# Designing a minibinder for the head-tail joining protein

Target, the head-tail joining protein: MALEAFIRSQVVIAFNQLDDIAKRWTYVQRSGDPVRDVESGVTTYPSTEIVIPKAVKVRFKKDEKDAHGQTLVGEKVLFPRVYLPGDFETATSDYLVDQNDIIWEIISDLGDPASALAMFQVRSTRKKAP

Starting binder: SLLSKEDEEELKKLKPKDTYTASQIMMIMQFKIFRKMEAAKNGKSPSKEQVLILMKAYFVFKSILKMFFGAFDDEEDEEREKLMLKFLKSN

All structures here were predicted, and every binding outcome was computed from them rather than measured.

## 1. T21→I and L54→Q

Binder T21, in a loop, lay against target R59, and binder L54, in helix 3, against target Q17. Carrying both mutations, the binder was probably much weaker than the starting design. No reliable bound structure emerged, so the contacts offered no explanation.

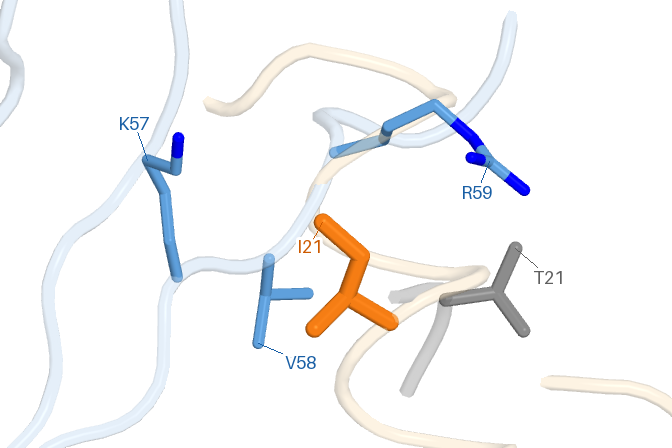
T21→I overlaid on the earlier pose, with the old side chain gray, the new one orange, and target K57, V58 and R59 blue. Only one of the repeated predictions is pictured each time, with dashes for its possible hydrogen bonds; the text follows the consensus of the predictions, so the two can differ.

## 2. M29→F and A57→Q

Binder M29, in helix 2, touched target A14 and L18. Binder A57, in helix 3, touched target Q10 and I13, with a backbone hydrogen bond to Q10. Predicted affinity after these mutations stood far below that of the starting design.

F29 added target Q17, but Q57 lost Q10, and binder F61 and I64 left target L117. The extra bulk may have displaced helix 3.

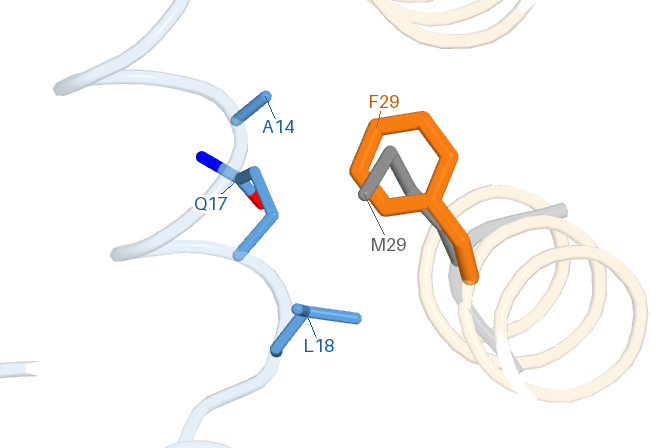
M29→F with target A14, Q17 and L18.

## 3. I53→M and M67→L

In helix 3, binder I53 rested on target I13 and binder M67 on target P113. The mutations appeared inconsequential for predicted binding and were not kept.

M53 still reached I13, while L67 only grazed P113. Binder K36 lost its hydrogen bond to target Q17, suggesting that this bond was dispensable.

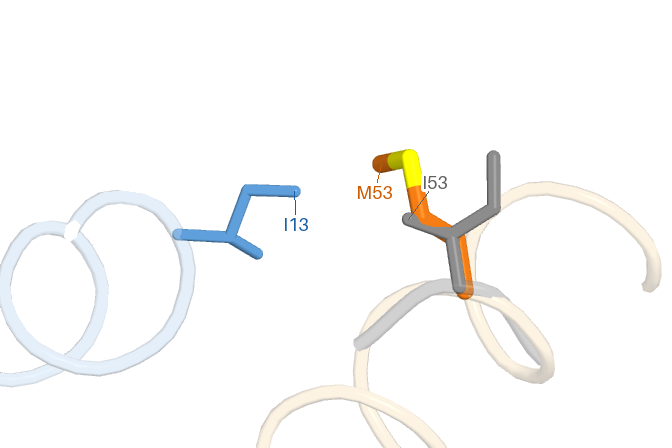
I53→M with target I13.

## 4. K36→Q and A57→Y

Binder K36, in helix 2, hydrogen-bonded to target Q17, and A57 sat against target Q10 and I13. This pair likely made the binder far looser than the starting design.

Q36 made no lasting contact. Y57 kept both neighbors without the backbone hydrogen bond, and binder F61 again left target L117. A ring may be too large here.

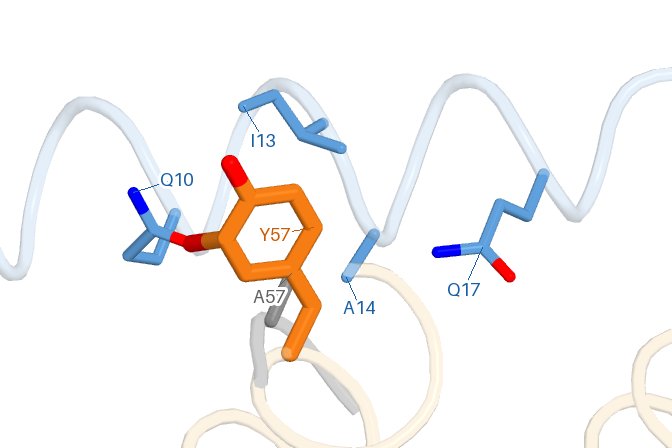
A57→Y with target Q10, I13, A14 and Q17.

## 5. D18→P and M29→Q

Binder D18, in the loop, grazed target K57, while M29 covered target A14 and L18. This candidate was predicted to be much less able to bind.

Its placement was uncertain. Glutamine may suit that nonpolar patch poorly, or proline may have strained the loop.

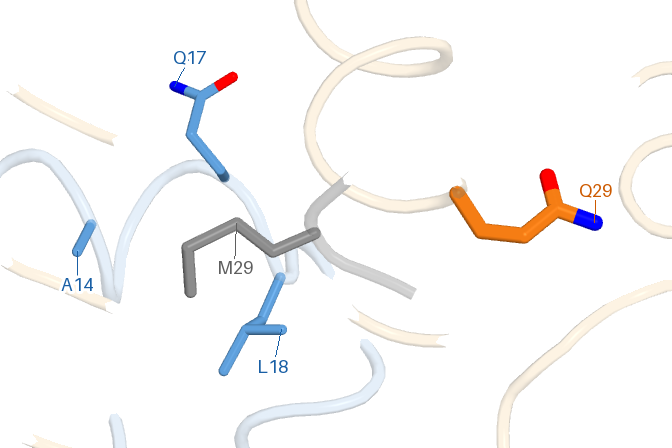
M29→Q overlaid on the earlier pose, with target A14, Q17 and L18.

## 6. T21→V and L54→A

Binder T21 contacted target R59, and binder L54 contacted target Q17. The computation gave far weaker binding, with no dependable complex.

Valine nearly matches threonine in shape, so the missing hydroxyl may have mattered, but so might the shortened side chain at 54.

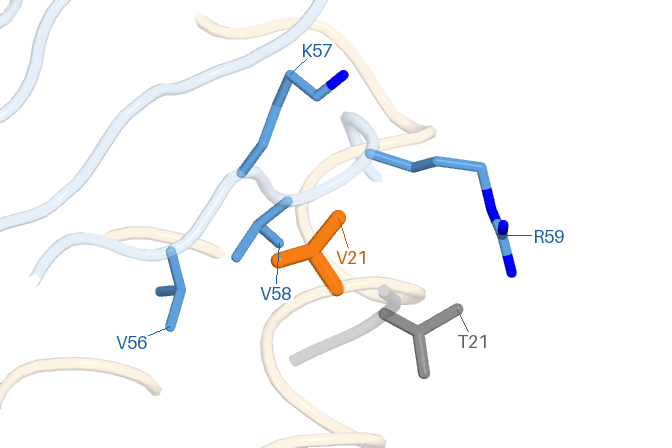
T21→V overlaid on the earlier pose, with target V56 through R59.

## 7. A22→P, I25→L and A57→V

In helix 2, binder A22 brushed target V58, and I25 touched target L18 and V56. Binder A57 faced target Q10 and I13. Carrying these mutations, the binder was probably about as strong as the starting design, which remained the best design so far.

P22 packed against target V58 and F60, and V57 added A14 but lost the backbone hydrogen bond. L25 kept only V56. Gains and losses may have cancelled.

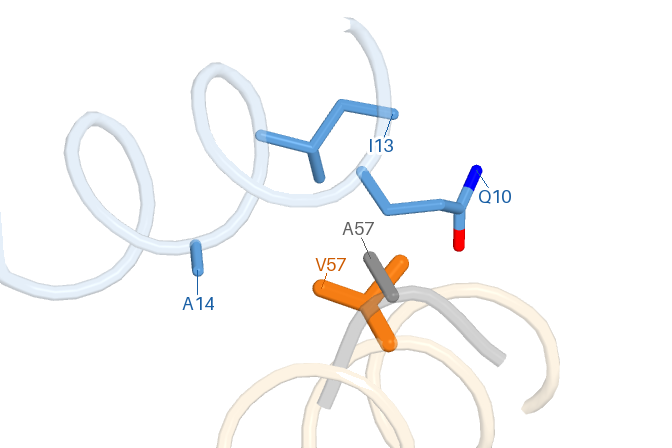
A57→V with target Q10, I13 and A14.

## 8. T21→W, K36→S and F68→T

Binder T21 touched target R59, and K36 bonded to target Q17. Binder F68, in helix 3, nestled among target G111, P113, L117 and M119. Modelled affinity stood far below that of the starting design.

No credible pose was found. Threonine could hardly fill the ring's space, though either other mutation might have been responsible.

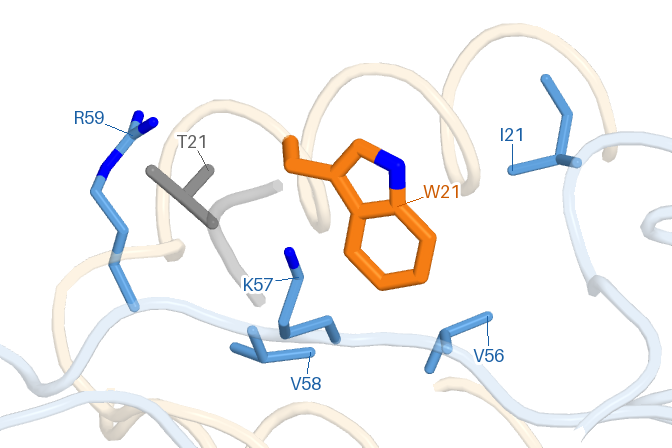
T21→W overlaid on the earlier pose, with target I21 and V56 through R59.

## 9. I25→Y and I33→R

In helix 2, binder I25 met target L18 and V56, while I33 skimmed target Q17. The pair appeared strongly detrimental to predicted binding.

The binder could not be placed reliably. Tyrosine may have crowded a site suited to aliphatic side chains, though arginine's part was not separated.

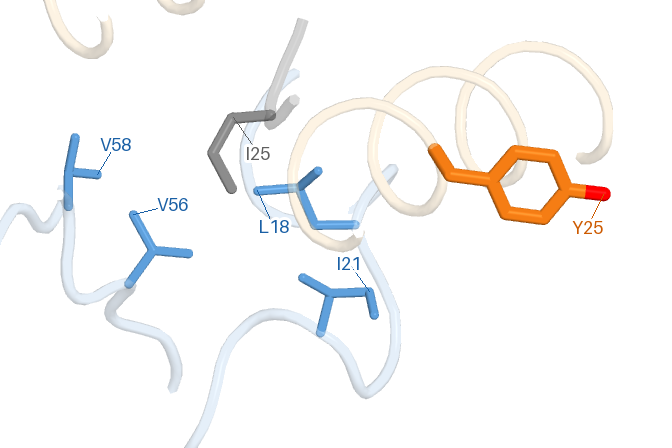
I25→Y overlaid on the earlier pose, with target L18, I21, V56 and V58.

## 10. K32→Y and K36→L

In helix 2, binder K32 lay along target L18 and formed a salt bridge with target D19, while K36 bonded to target Q17. These mutations likely made the binder much looser, and its pose was unresolved.

Removing two positive charges near the target's acidic D19 and D20 was a plausible cause.

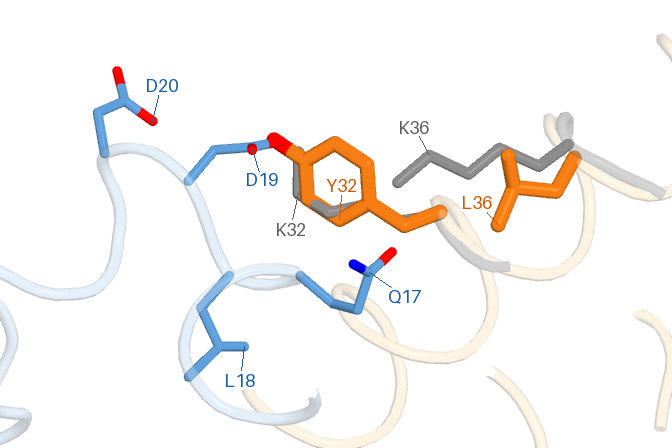
K32→Y and K36→L overlaid on the earlier pose, with target Q17 through D20.

## 11. A22→S and Q24→K

Binder A22 and Q24, early in helix 2, lightly touched target V58 and R59 respectively. This candidate was expected to be far less able to bind.

No trustworthy complex resulted. Lysine might be repelled by R59, but such slight contacts did not explain so large a loss.

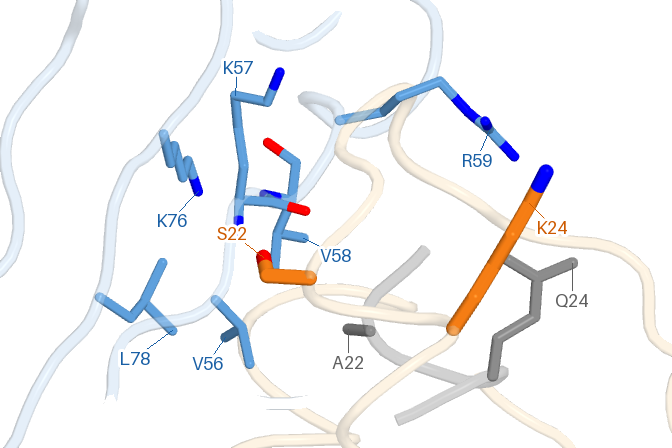
A22→S and Q24→K overlaid on the earlier pose, with target V56 through R59, K76 and L78.

## 12. I25→V and F61→V

Binder I25 contacted target L18 and V56, and binder F61, in helix 3, covered target A14, F15 and L117. Computed binding was essentially unaltered, and the mutations were not kept.

V25 touched target L18 and I21, V61 touched target V11 and A14, and binder L65 settled onto target L117. The nonpolar surface apparently repacked around the smaller side chains.

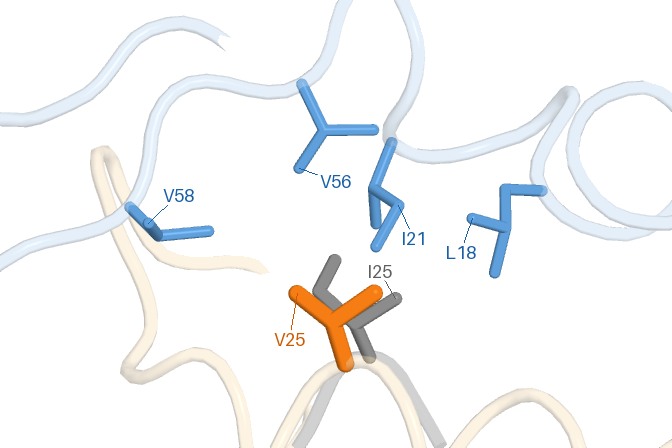
I25→V with target L18, I21, V56 and V58.

## 13. I25→E and I33→E

Binder I25 sat between target L18 and V56, and I33 just reached target Q17. Carrying two glutamates, the binder was probably far weaker than the starting design.

There was no convincing pose. Burying a charge among hydrocarbons is costly, and target D19 may also have repelled the added acid groups.

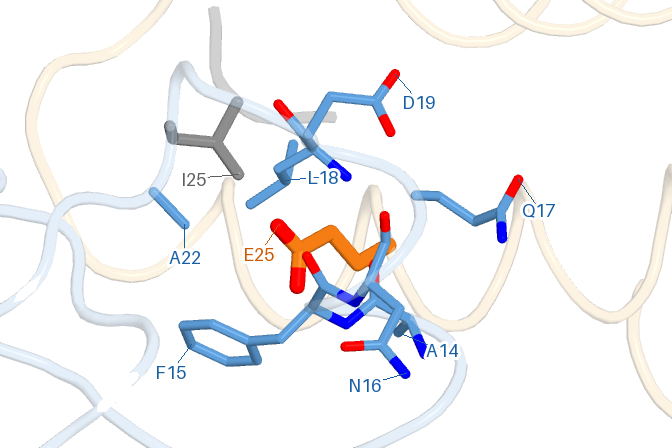
I25→E overlaid on the earlier pose, with target A14 through D19 and A22.

## 14. Y20→V and K36→M

Binder Y20, in the loop, rested on target I21 and made backbone-to-backbone hydrogen bonds with target K57 and R59. Binder K36 bonded to target Q17. Predicted affinity stood far below that of the starting design, with no settled pose.

Valine retains the backbone groups, so the lost ring or the lost lysine was the likelier cause.

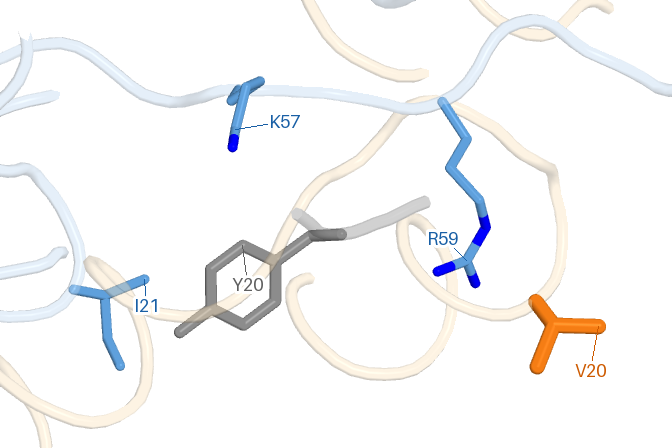
Y20→V overlaid on the earlier pose, with target I21, K57 and R59.

## 15. I25→L and F68→Y

Binder I25 touched target L18 and V56, and F68 touched target G111, P113, L117 and M119. The pair appeared beneficial to predicted binding, and this candidate became the best design so far.

L25 met target V56 and V58. Y68 kept the ring's contacts, added target D112, and hydrogen-bonded to the backbone of G111 and L117. Binder K32 also bonded to target Q17's backbone. The new hydroxyl plausibly helped by satisfying backbone polar groups, although neither mutation was tested alone.

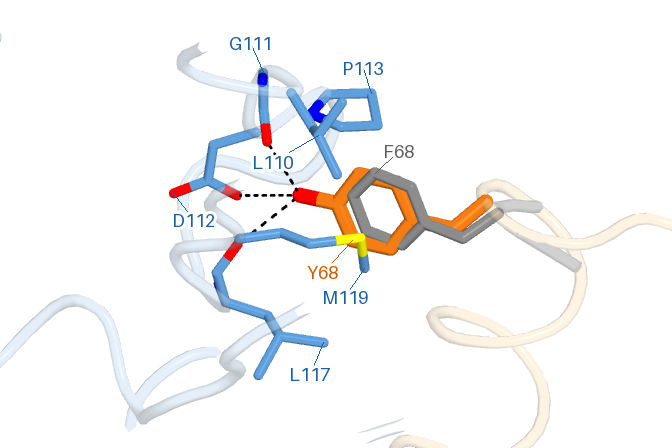
F68→Y with target L110 through P113, L117 and M119.

## 16. F61→L and L65→N

In helix 3, binder F61 covered target A14, F15 and L117, while L65 grazed target L78 and L117. These mutations likely made the binder far looser than candidate 15.

L61 lost L117, and N65 held no stable contact. L65 had covered L117 when position 61 shrank in candidate 12, and polar asparagine presumably could not compensate in that way.

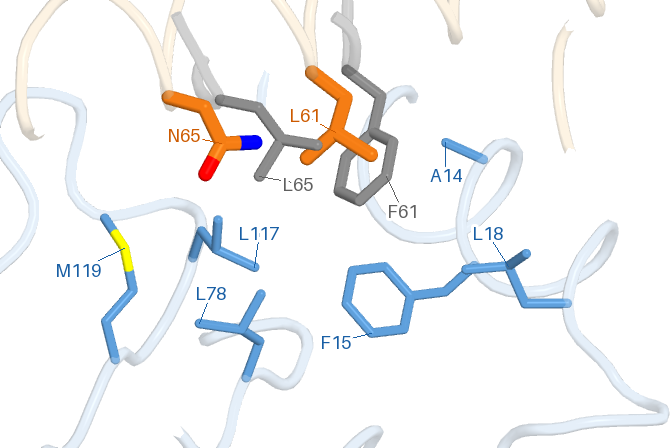
F61→L and L65→N with target A14, F15, L18, L78, L117 and M119.

## 17. A57→I and D73→S

Binder A57 faced target Q10 and I13, and binder D73, in the loop after helix 3, lay against target K61. This candidate was predicted to be much less able to bind than the best design so far.

I57 added target A14, but S73 lost contact, and binder K32 lost its bonds to target Q17 and D19. Isoleucine may have exceeded the room that accommodated valine, or the negative charge near K61 may have been missed.

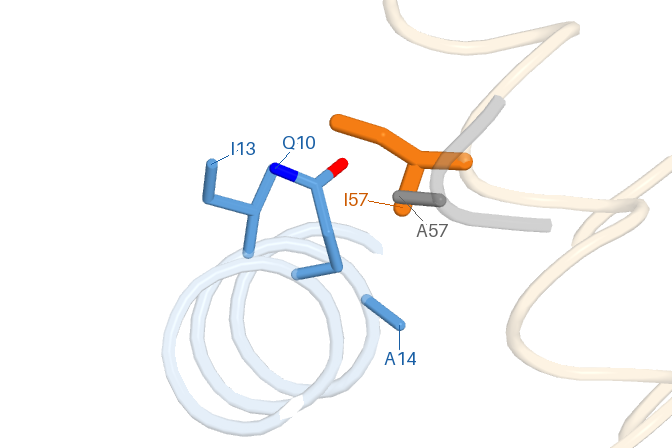
A57→I with target Q10, I13 and A14.

## 18. Y20→F, K56→R and F69→Y

Binder Y20 rested on target I21, and K56, in helix 3, brushed target Q10. Binder F69 touched target V58, K76 and M119, with a backbone hydrogen bond to target K61. Computed binding was tighter than for candidate 15, and all three mutations were kept.

F20 preserved the packing and backbone pairing. R56 reached target F6 and hydrogen-bonded to Q10. Y69 traded V58 and M119 for packing against K61 and a hydrogen bond to K76. These polar contacts may explain the gain, but no mutation was isolated.

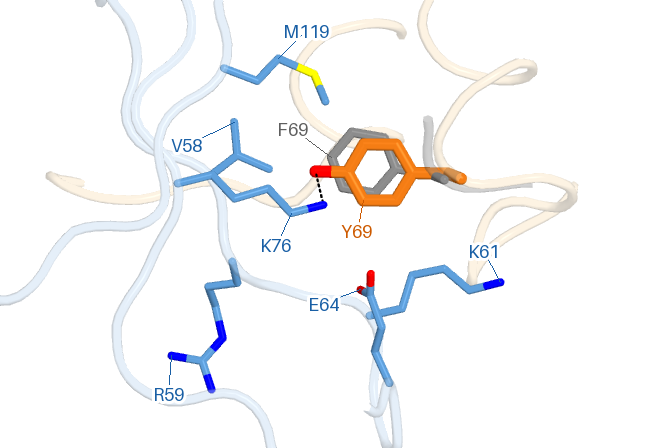
F69→Y with target V58, R59, K61, E64, K76 and M119.

## What this target wants

Candidate 18 was the overall best, combining Y20→F, I25→L, K56→R, F68→Y and F69→Y. Its interface was modelled with confidence, and its predicted binding exceeded that of the starting design.

Final binder: SLLSKEDEEELKKLKPKDTFTASQLMMIMQFKIFRKMEAAKNGKSPSKEQVLILMRAYFVFKSILKMYYGAFDDEEDEEREKLMLKFLKSN

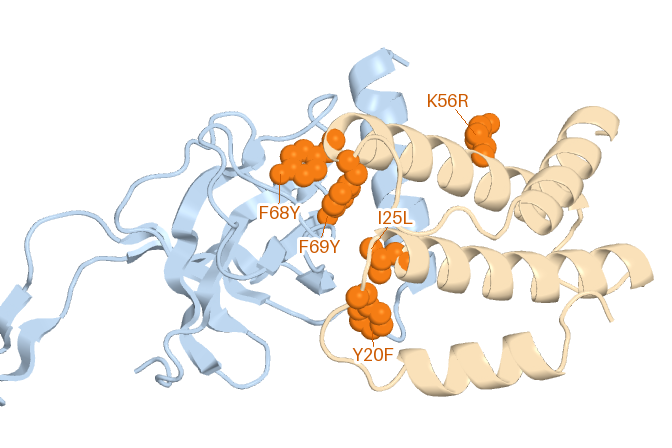
The final complex, with the target pale blue, the binder pale orange, and side chains differing from the start as orange spheres.

The predictions favored a binder loop with T19 against target K57 through R59 and E75, and an aromatic residue at 20 resting on target I21 while its backbone paired with K57 and R59. In helix 2, they favored a medium aliphatic side chain at 25, methionine at 29 over target A14 and L18, and lysine at 32 beside target D19 and D20.

In helix 3, they favored arginine at 56 and a small residue at 57, both facing target Q10, with nonpolar residues at 61, 64 and 65 around target L117. Tyrosines at 68 and 69 suited the mixed surface near target M119 and K76, although Y68 ended up packed against target K76, L110 and M119, so its earlier hydrogen bonds may not be essential.

The predictions disfavored a ring or an acid at binder position 25 and anything larger than valine at 57. Every candidate replacing binder T21, L54 or K36 also had much weaker predicted binding. Because mutations always came in groups, these preferences remain inferences.